The starting design is a 94-residue minibinder set against a DUF4288 domain-containing protein from Pseudomonas.

Target: MNWYAAHIVMQIVLTGRNDVIAWENVVLLHAPNDEDAYSKADAIGHLSEGDSGGTMEWDGSPARMVYRGTRRLASISSPSDVNNNPSDGCEVTYMQLEFDNEEALKGFMNGDGRANLLE

Starting binder: SPPPKDPGQLPVVAYVLGQLFEQGLYTAKELVRLLEKQWKRRAEYMTAEHLQQVIDELEKMVKEYRGKNEEAVELLENLIAKAKANKAEVEAES

Backbone model:
């Protein structure tokens, strides 16, 4: 079993606005190999999709979360020596990202450059 | 906004972000900014013991980077100073 940090990208898709906004969630995963870690990250991404039954908003606009992919999977040395109980699937951090357009987001997903960080 | 997080997980967060920094995936400024973000989400529930555990993890990183990455050392030492001040504040309230 190995530990990974997966960089899971969710786009915040807005109704009536052209803003291209995403969250990059960094999630700690425990998996036997890279393929299984990517499958776990994909499952988390798909489970995170939705619009809360049509009630989700972002900055006053109707919104839905759409899984765009796992941009990065990094091997992590075991955190079990840290004074805490690490859990499979826990959030390490997140980044809110802004892109000039959908093509920039696609480039970011393919490993090209960095987005404009919001918060 | 994201919900509050368990302050007991912050040492693991610091450890993982430190590993990603060592791999060249983050700059020193990004490492510290992301740590501060995760600290702010947990700040209301931080005990002195939680703060000491985070300080211990950050001090390990400083020892590793001293002489190798002085920007990271400076930024981490500033964060450690803030954590120690917060720990002293929490202790004075108990």
């Amino acid at each position: 079993m190995n530990w990974y940090a997966a960089h899971i990208v969710m786009q915040i898709v807005l109704t009536g606005r052209n803003d291209v906004i995403a969250w990059e969630n960094v999630v700690l995963l425990h998996a036997p190999n890279d393929e299984d870690a990517y499958s776990k990250a994909d499952a988390i991404g798909h489970l995170s999709e939705g619009d809360s039954g049509g009630t989700m908003e972002w900055d006053g606009s109707p919104a839905r979360m759409v899984y765009r992919g796992t941009r990065r999977l990094a091997s992590i040395s075991s955190p079990s020596d840290v004074n805490n109980n690490p859990s499979d699937g826990c959030e390490v951090t997140y980044m809110q990202l802004e892109f000039d357009n959908e093509e920039a987001l696609k480039g970011f997903m393919n490993g090209d450059g960095r987005a404009n960080l919001l918060e | 906004s994201p919900p509050p997080k368990d302050p007991g997980q912050l040492p693991v967060v610091a450890y993982v972000l430190g590993q990603l920094f060592e791999q060249g995936l983050y700059t020193a400024k990004e490492l510290v900014r992301l740590l501060e973000k995760q600290w702010k989400r947990r700040a209301e529930y931080m005990t002195a013991e939680h703060l000491q555990q985070v300080i211990d993890e950050l001090e390990k990183m400083v020892k590793e980077y001293r002489g190798k990455n002085e920007e990271a050392v400076e930024l981490l030492e500033n964060l450690i100073a803030k954590a120690k001040a917060n720990k002293a504040e929490v202790e004075a309230e108990s």

The binder's first helix lies across target strands, with Val16 and Leu20 on a patch that includes target Ala5, Leu28, Ile76 and Val92, while Tyr15 and Gln19 hydrogen-bond to the loop at target Ser77. The binder's Leu25 and Tyr26 sit in the following loop, and its second helix runs along the target strand from Glu91 to Met95. All structures and effects here come from computer predictions, not measurements.

The first variant, Glu30→Asp, makes no predicted difference to complex formation. This second-helix glutamate only grazes target Leu117, and the shorter aspartate has no stable partner, so there seems to be little to lose.

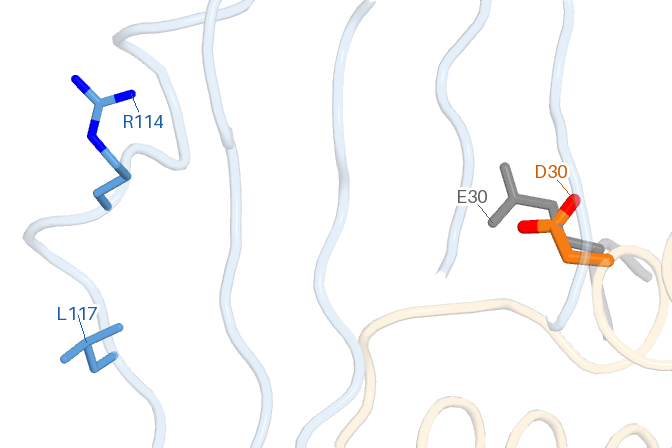
Glu30→Asp near target Arg114 and Leu117, with the old side chain gray, the new one orange and target residues blue. Each close-up shows one of several predicted models, with close polar atoms joined by dashes; a bond that most other predictions lack is treated as absent in the text.

Under Leu20→Ala + Arg41→Asn, predicted affinity drops sharply. Leucine packs against target Ala5, His7 and Ile76, whereas alanine only brushes His7 and Arg72. Asparagine gives up arginine's salt bridge to target Glu91 and its packing on Tyr94, and the binder shifts position. Either loss could be responsible.

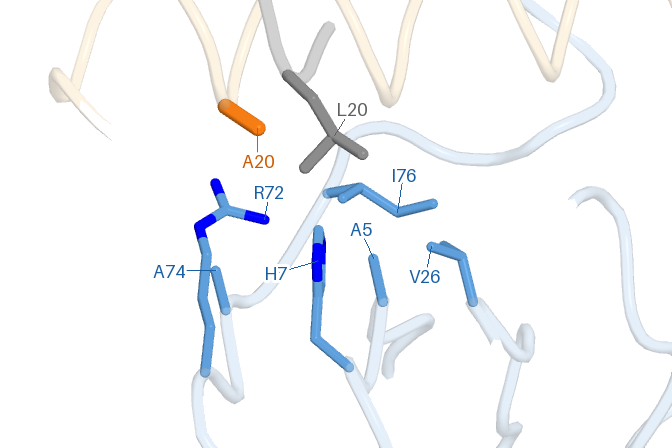
Leu20→Ala with target Ala5, His7, Arg72 and Ile76.

Gln19→Trp + Lys37→Met, compared with the best design so far, is predicted to reduce affinity greatly. Tryptophan rests on target Ile76 and Ser77 but loses glutamine's hydrogen bonds to Ser77. Methionine cannot reproduce lysine's bonds to the backbone of target Tyr94 and Glu119. The binder's Leu20 also loses packing, perhaps because the bulky ring disturbs the first helix's fit.

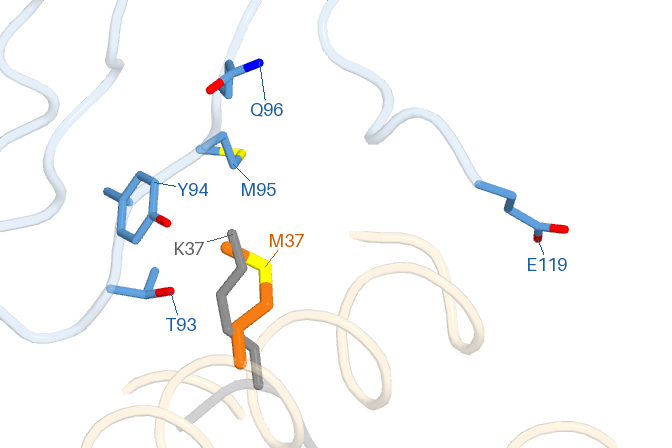
Lys37→Met beside target Tyr94 and Glu119.

In this model, Gln38→Trp leaves the binder worse at binding. Glutamine packs on and hydrogen-bonds to target Thr93, while tryptophan merely skims Val92. The salt bridge from binder Arg41 disappears too, suggesting that the large ring fits poorly between helix and strand.

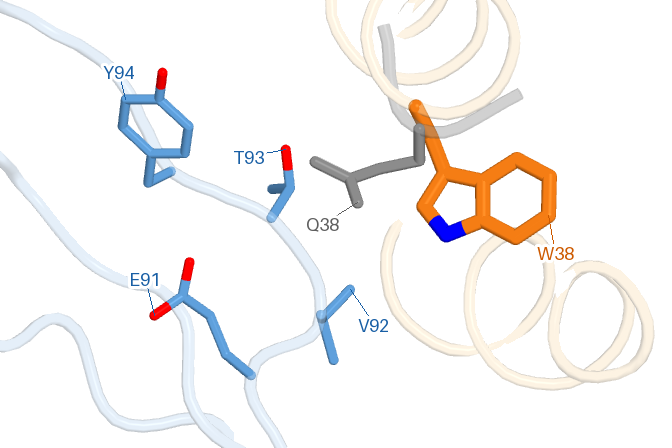
Gln38→Trp along target Glu91, Val92, Thr93 and Tyr94.

Pro2→Leu + Leu25→Met is expected to bind on par with the best design so far. The new leucine near the N-terminus hardly reaches target Glu91. Methionine, flexible and hydrophobic, keeps the packing on target Arg72 and adds Ala74, although binder Tyr26 loses its hydrogen bond to target His7.

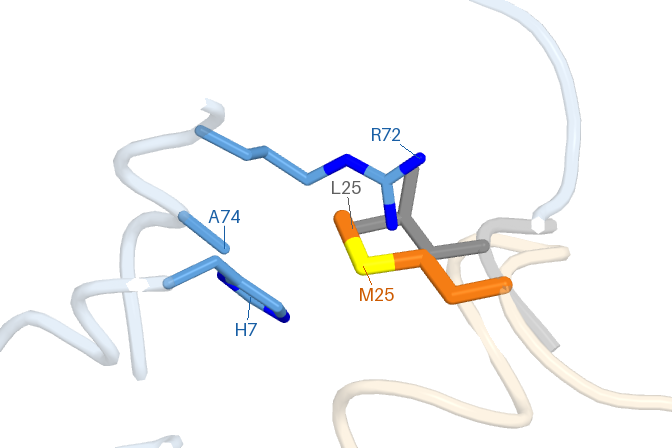
Leu25→Met with target His7, Arg72 and Ala74.

For Leu17→Thr, the computed effect on complex formation is negligible. The smaller, more polar threonine gives up most of leucine's contact with target Val92. Binder Val13 and Val16 also cover that residue, which may make this first-helix leucine dispensable.

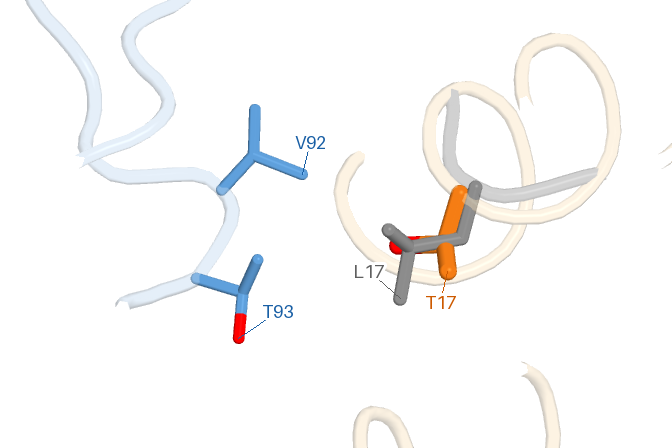
Leu17→Thr next to target Val92 and Thr93.

With Leu34→Arg, modelled affinity holds steady. Arginine keeps leucine's packing on target Thr93 and Met95, and adds a hydrogen bond to Thr93 and a salt bridge to Glu24. Binder Gln38 loses its own bond to Thr93, so the changes may offset each other.

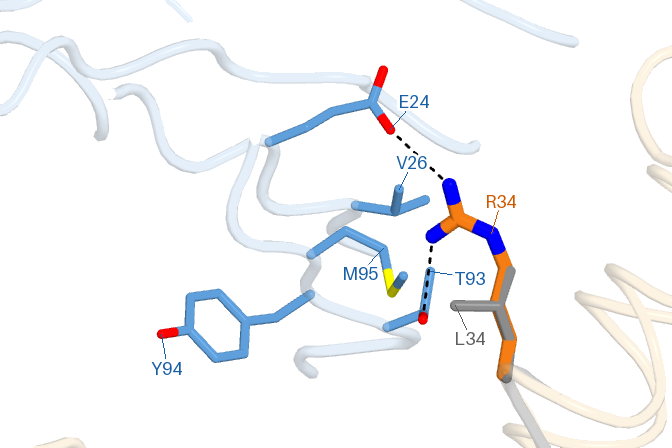
Leu34→Arg among target Glu24, Thr93 and Met95.

Tyr26→Asn is predicted to weaken binding severely. Tyrosine hydrogen-bonds to target His7 and packs on Met95, and with asparagine the model cannot place the binder reliably. Both contacts also vanish in the Leu17→Thr variant without penalty, so the ring's bulk or its support of the binder's loop may matter more than either.

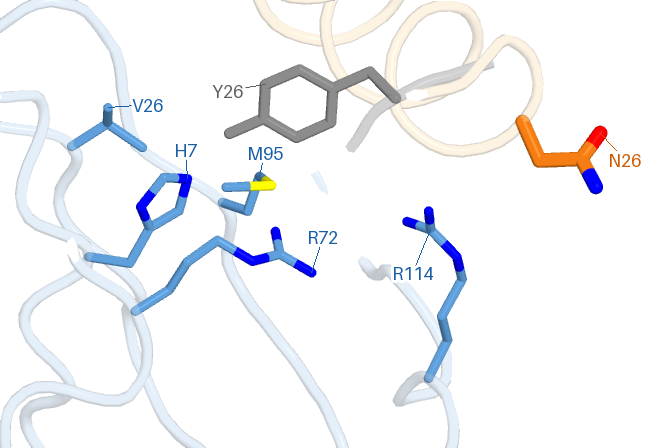
Tyr26→Asn laid onto the earlier design's pose, near target His7 and Met95.

Glu30→Gln + Arg42→Lys appears, in the model, to leave binding no better or worse. Neither new side chain on the second helix holds a target contact, and the old ones offered only glutamate's glancing touch on target Leu117. The negative charge at position 30 looks unnecessary.

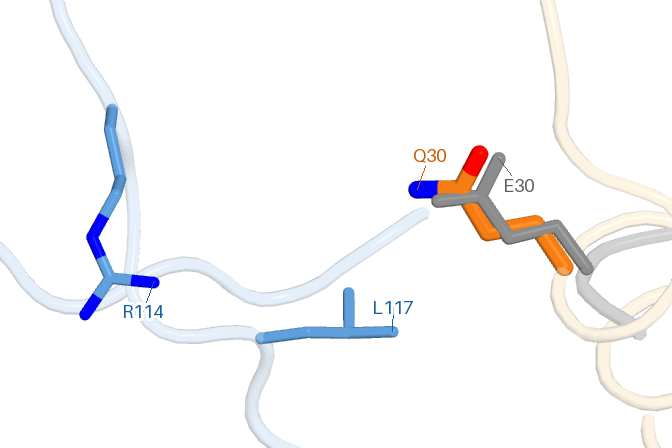
Glu30→Gln near target Arg114 and Leu117.

Pro11→Ser + Lys37→Asn is likewise expected to match the best design so far. Serine drops proline's faint contact with target Val82 and Asn83, and asparagine loses lysine's backbone hydrogen bonds, only grazing target Glu119. This tolerance makes Gln19→Trp the likelier cause of the earlier loss alongside Lys37→Met, though it is never tested alone.

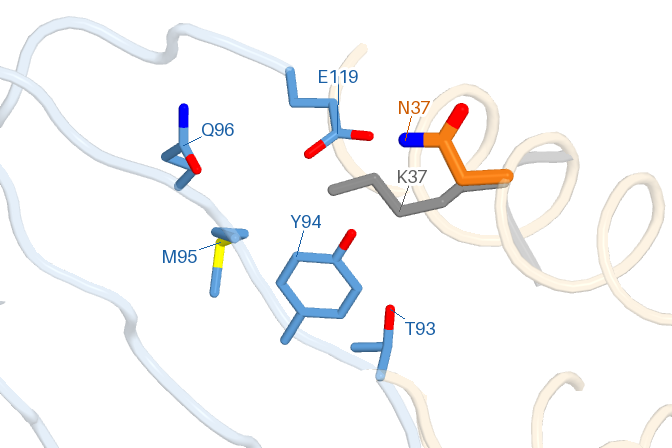
Lys37→Asn beside target Tyr94 and Glu119.

The predicted result of Glu30→Tyr + Arg41→Asn is a loss in complex formation. The new tyrosine packs on target Met95, but binder Tyr26 stops doing so, and asparagine again forfeits the salt bridge to target Glu91. Both variants carrying Arg41→Asn fare poorly, which points toward the arginine without isolating it.

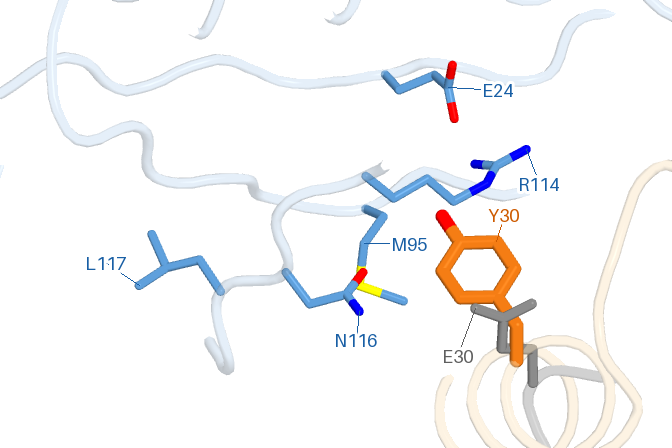
Glu30→Tyr with target Met95, Arg114 and Leu117.

Under Leu20→Ala + Leu25→His, computed affinity falls steeply. No dependable binding arrangement emerges, so there are no new contacts to inspect. Alanine removes most of the side chain that covers target Ala5, His7 and Ile76, while histidine puts a polar ring where leucine lay against Arg72. Leu20→Ala is now common to two large losses, though always with a partner.

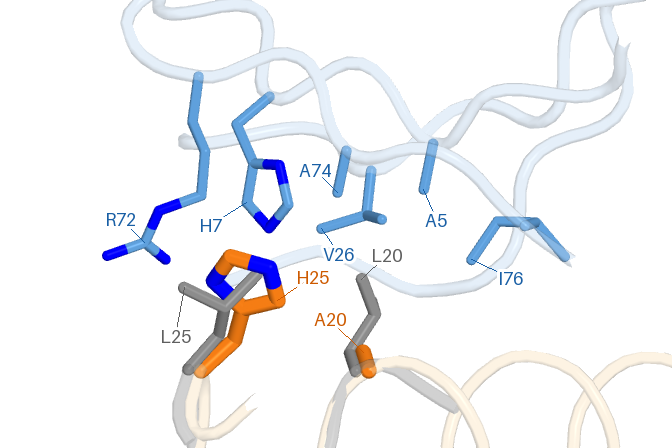
Leu20→Ala + Leu25→His laid onto the earlier design's pose, with target Ala5, His7, Arg72 and Ile76.

Lys5→Leu + Leu34→Gln is predicted to enhance affinity, and this variant becomes the best design so far. Glutamine keeps the packing on target Thr93 and adds a hydrogen bond to it, while losing Met95. Leucine abandons lysine's salt bridge to target Glu91 and finds no stable contact in this structure. The new bond suits threonine's hydroxyl, but Leu34→Arg forms one without benefit, so the contacts do not settle which substitution helps.

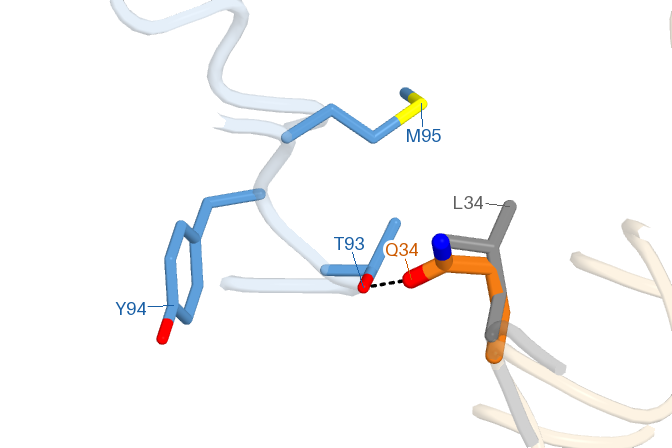
Leu34→Gln against target Thr93, Tyr94 and Met95.

On that new background, Val16→Phe makes the modelled binder much worse at binding. Valine nestles among target Leu28, Ile76 and Val92, and phenylalanine yields no trustworthy complex. Both are hydrophobic, so the likely problem is a ring too large for the space.

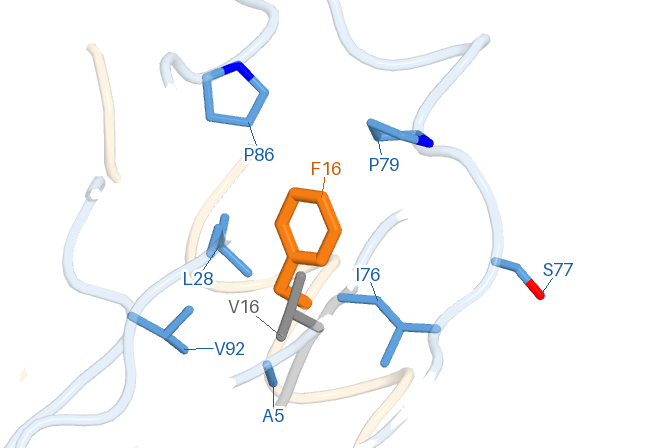
Val16→Phe laid onto the earlier design's pose, among target Leu28, Ile76 and Val92.

Asp6→Glu is expected to bind better than the best design so far, and is carried forward. Aspartate barely reaches target Asn84 and glutamate has no lasting contact, so the benefit seems indirect. The binder's N-terminal segment rearranges: Pro2 packs on target Val27 and Ile44, and Pro3 forms a backbone hydrogen bond with Glu91. These may outweigh the contacts that binder Gly8 and Val12 lose around target Val82, Asn84 and Pro86.

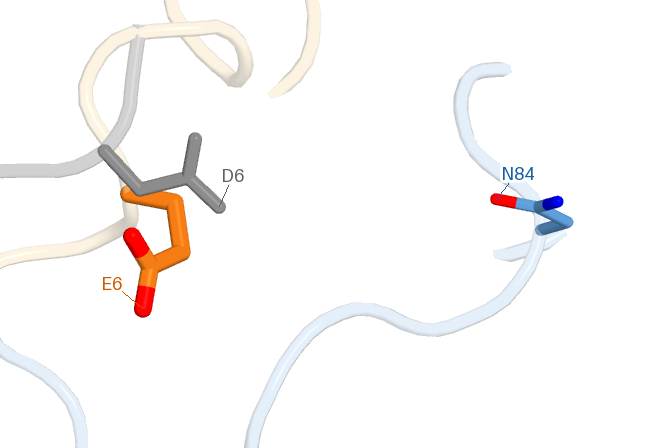
Asp6→Glu near target Asn84.

Leu25→Val brings a predicted loss in complex formation. Valine still packs on target Arg72 but lacks the backbone hydrogen bond that leucine makes there in the best design so far, and binder Tyr26 loses contact with target His7. Since methionine is tolerated earlier, the short, beta-branched valine may suit this loop less well than a longer side chain.

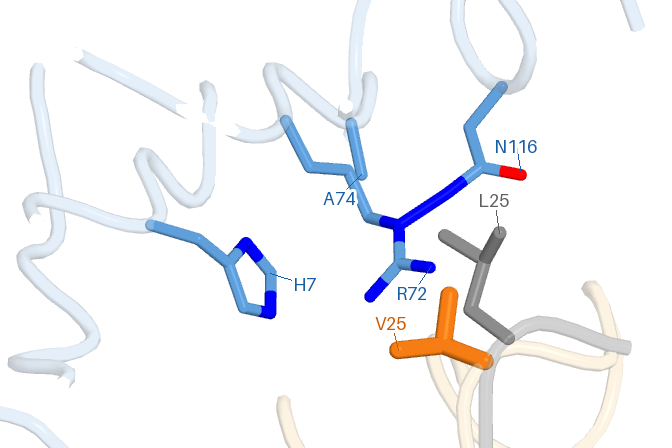
Leu25→Val with target His7, Arg72 and Ala74.

The best design overall carries Lys5→Leu + Asp6→Glu + Leu34→Gln and is predicted to bind far better than the start, with a confidently modelled interface. In this structure, binder Leu5 packs on target Leu28, Cys90 and Val92 and makes a backbone hydrogen bond with Glu91, while binder Gln34 touches both target Thr93 and Met95.

Final binder: SPPPLEPGQLPVVAYVLGQLFEQGLYTAKELVRQLEKQWKRRAEYMTAEHLQQVIDELEKMVKEYRGKNEEAVELLENLIAKAKANKAEVEAES

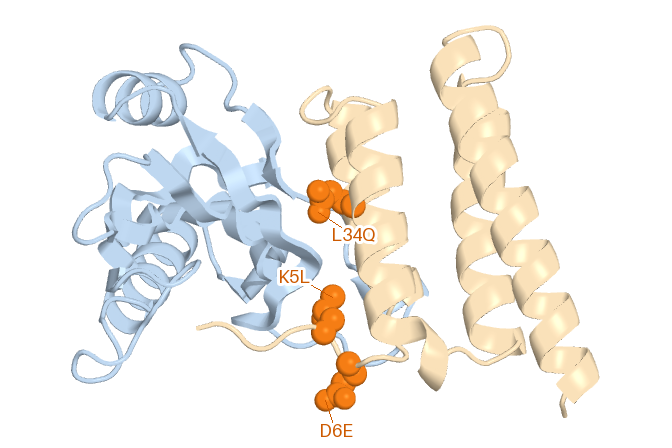
The final complex, with the target pale blue, the binder pale orange and the side chains that differ from the start as orange spheres.

For this target, the predictions favor a closely fitted hydrophobic center: a compact valine at binder position 16 among target Leu28, Ile76 and Val92, and probably a full-sized leucine at 20 over Ala5 and His7. The binder's adjoining loop does best with tyrosine at 26 and a longer hydrophobic side chain, leucine or methionine, at 25.

Around that center, they favor slender polar side chains: Gln19 toward target Ser77, Gln34 and Gln38 toward Thr93, and Arg41 toward Glu91, although the evidence for 19, 34 and 41 comes partly or wholly from paired substitutions. They also favor an N-terminal segment, with Leu5 and Glu6, that lies along the target strand at Glu91. Binder positions 17, 30 and 37 tolerate some smaller or more polar replacements. The changes to avoid are large rings at 16 and 38, and probably 19, and shortened side chains at 25 and 26, and probably 20 and 41.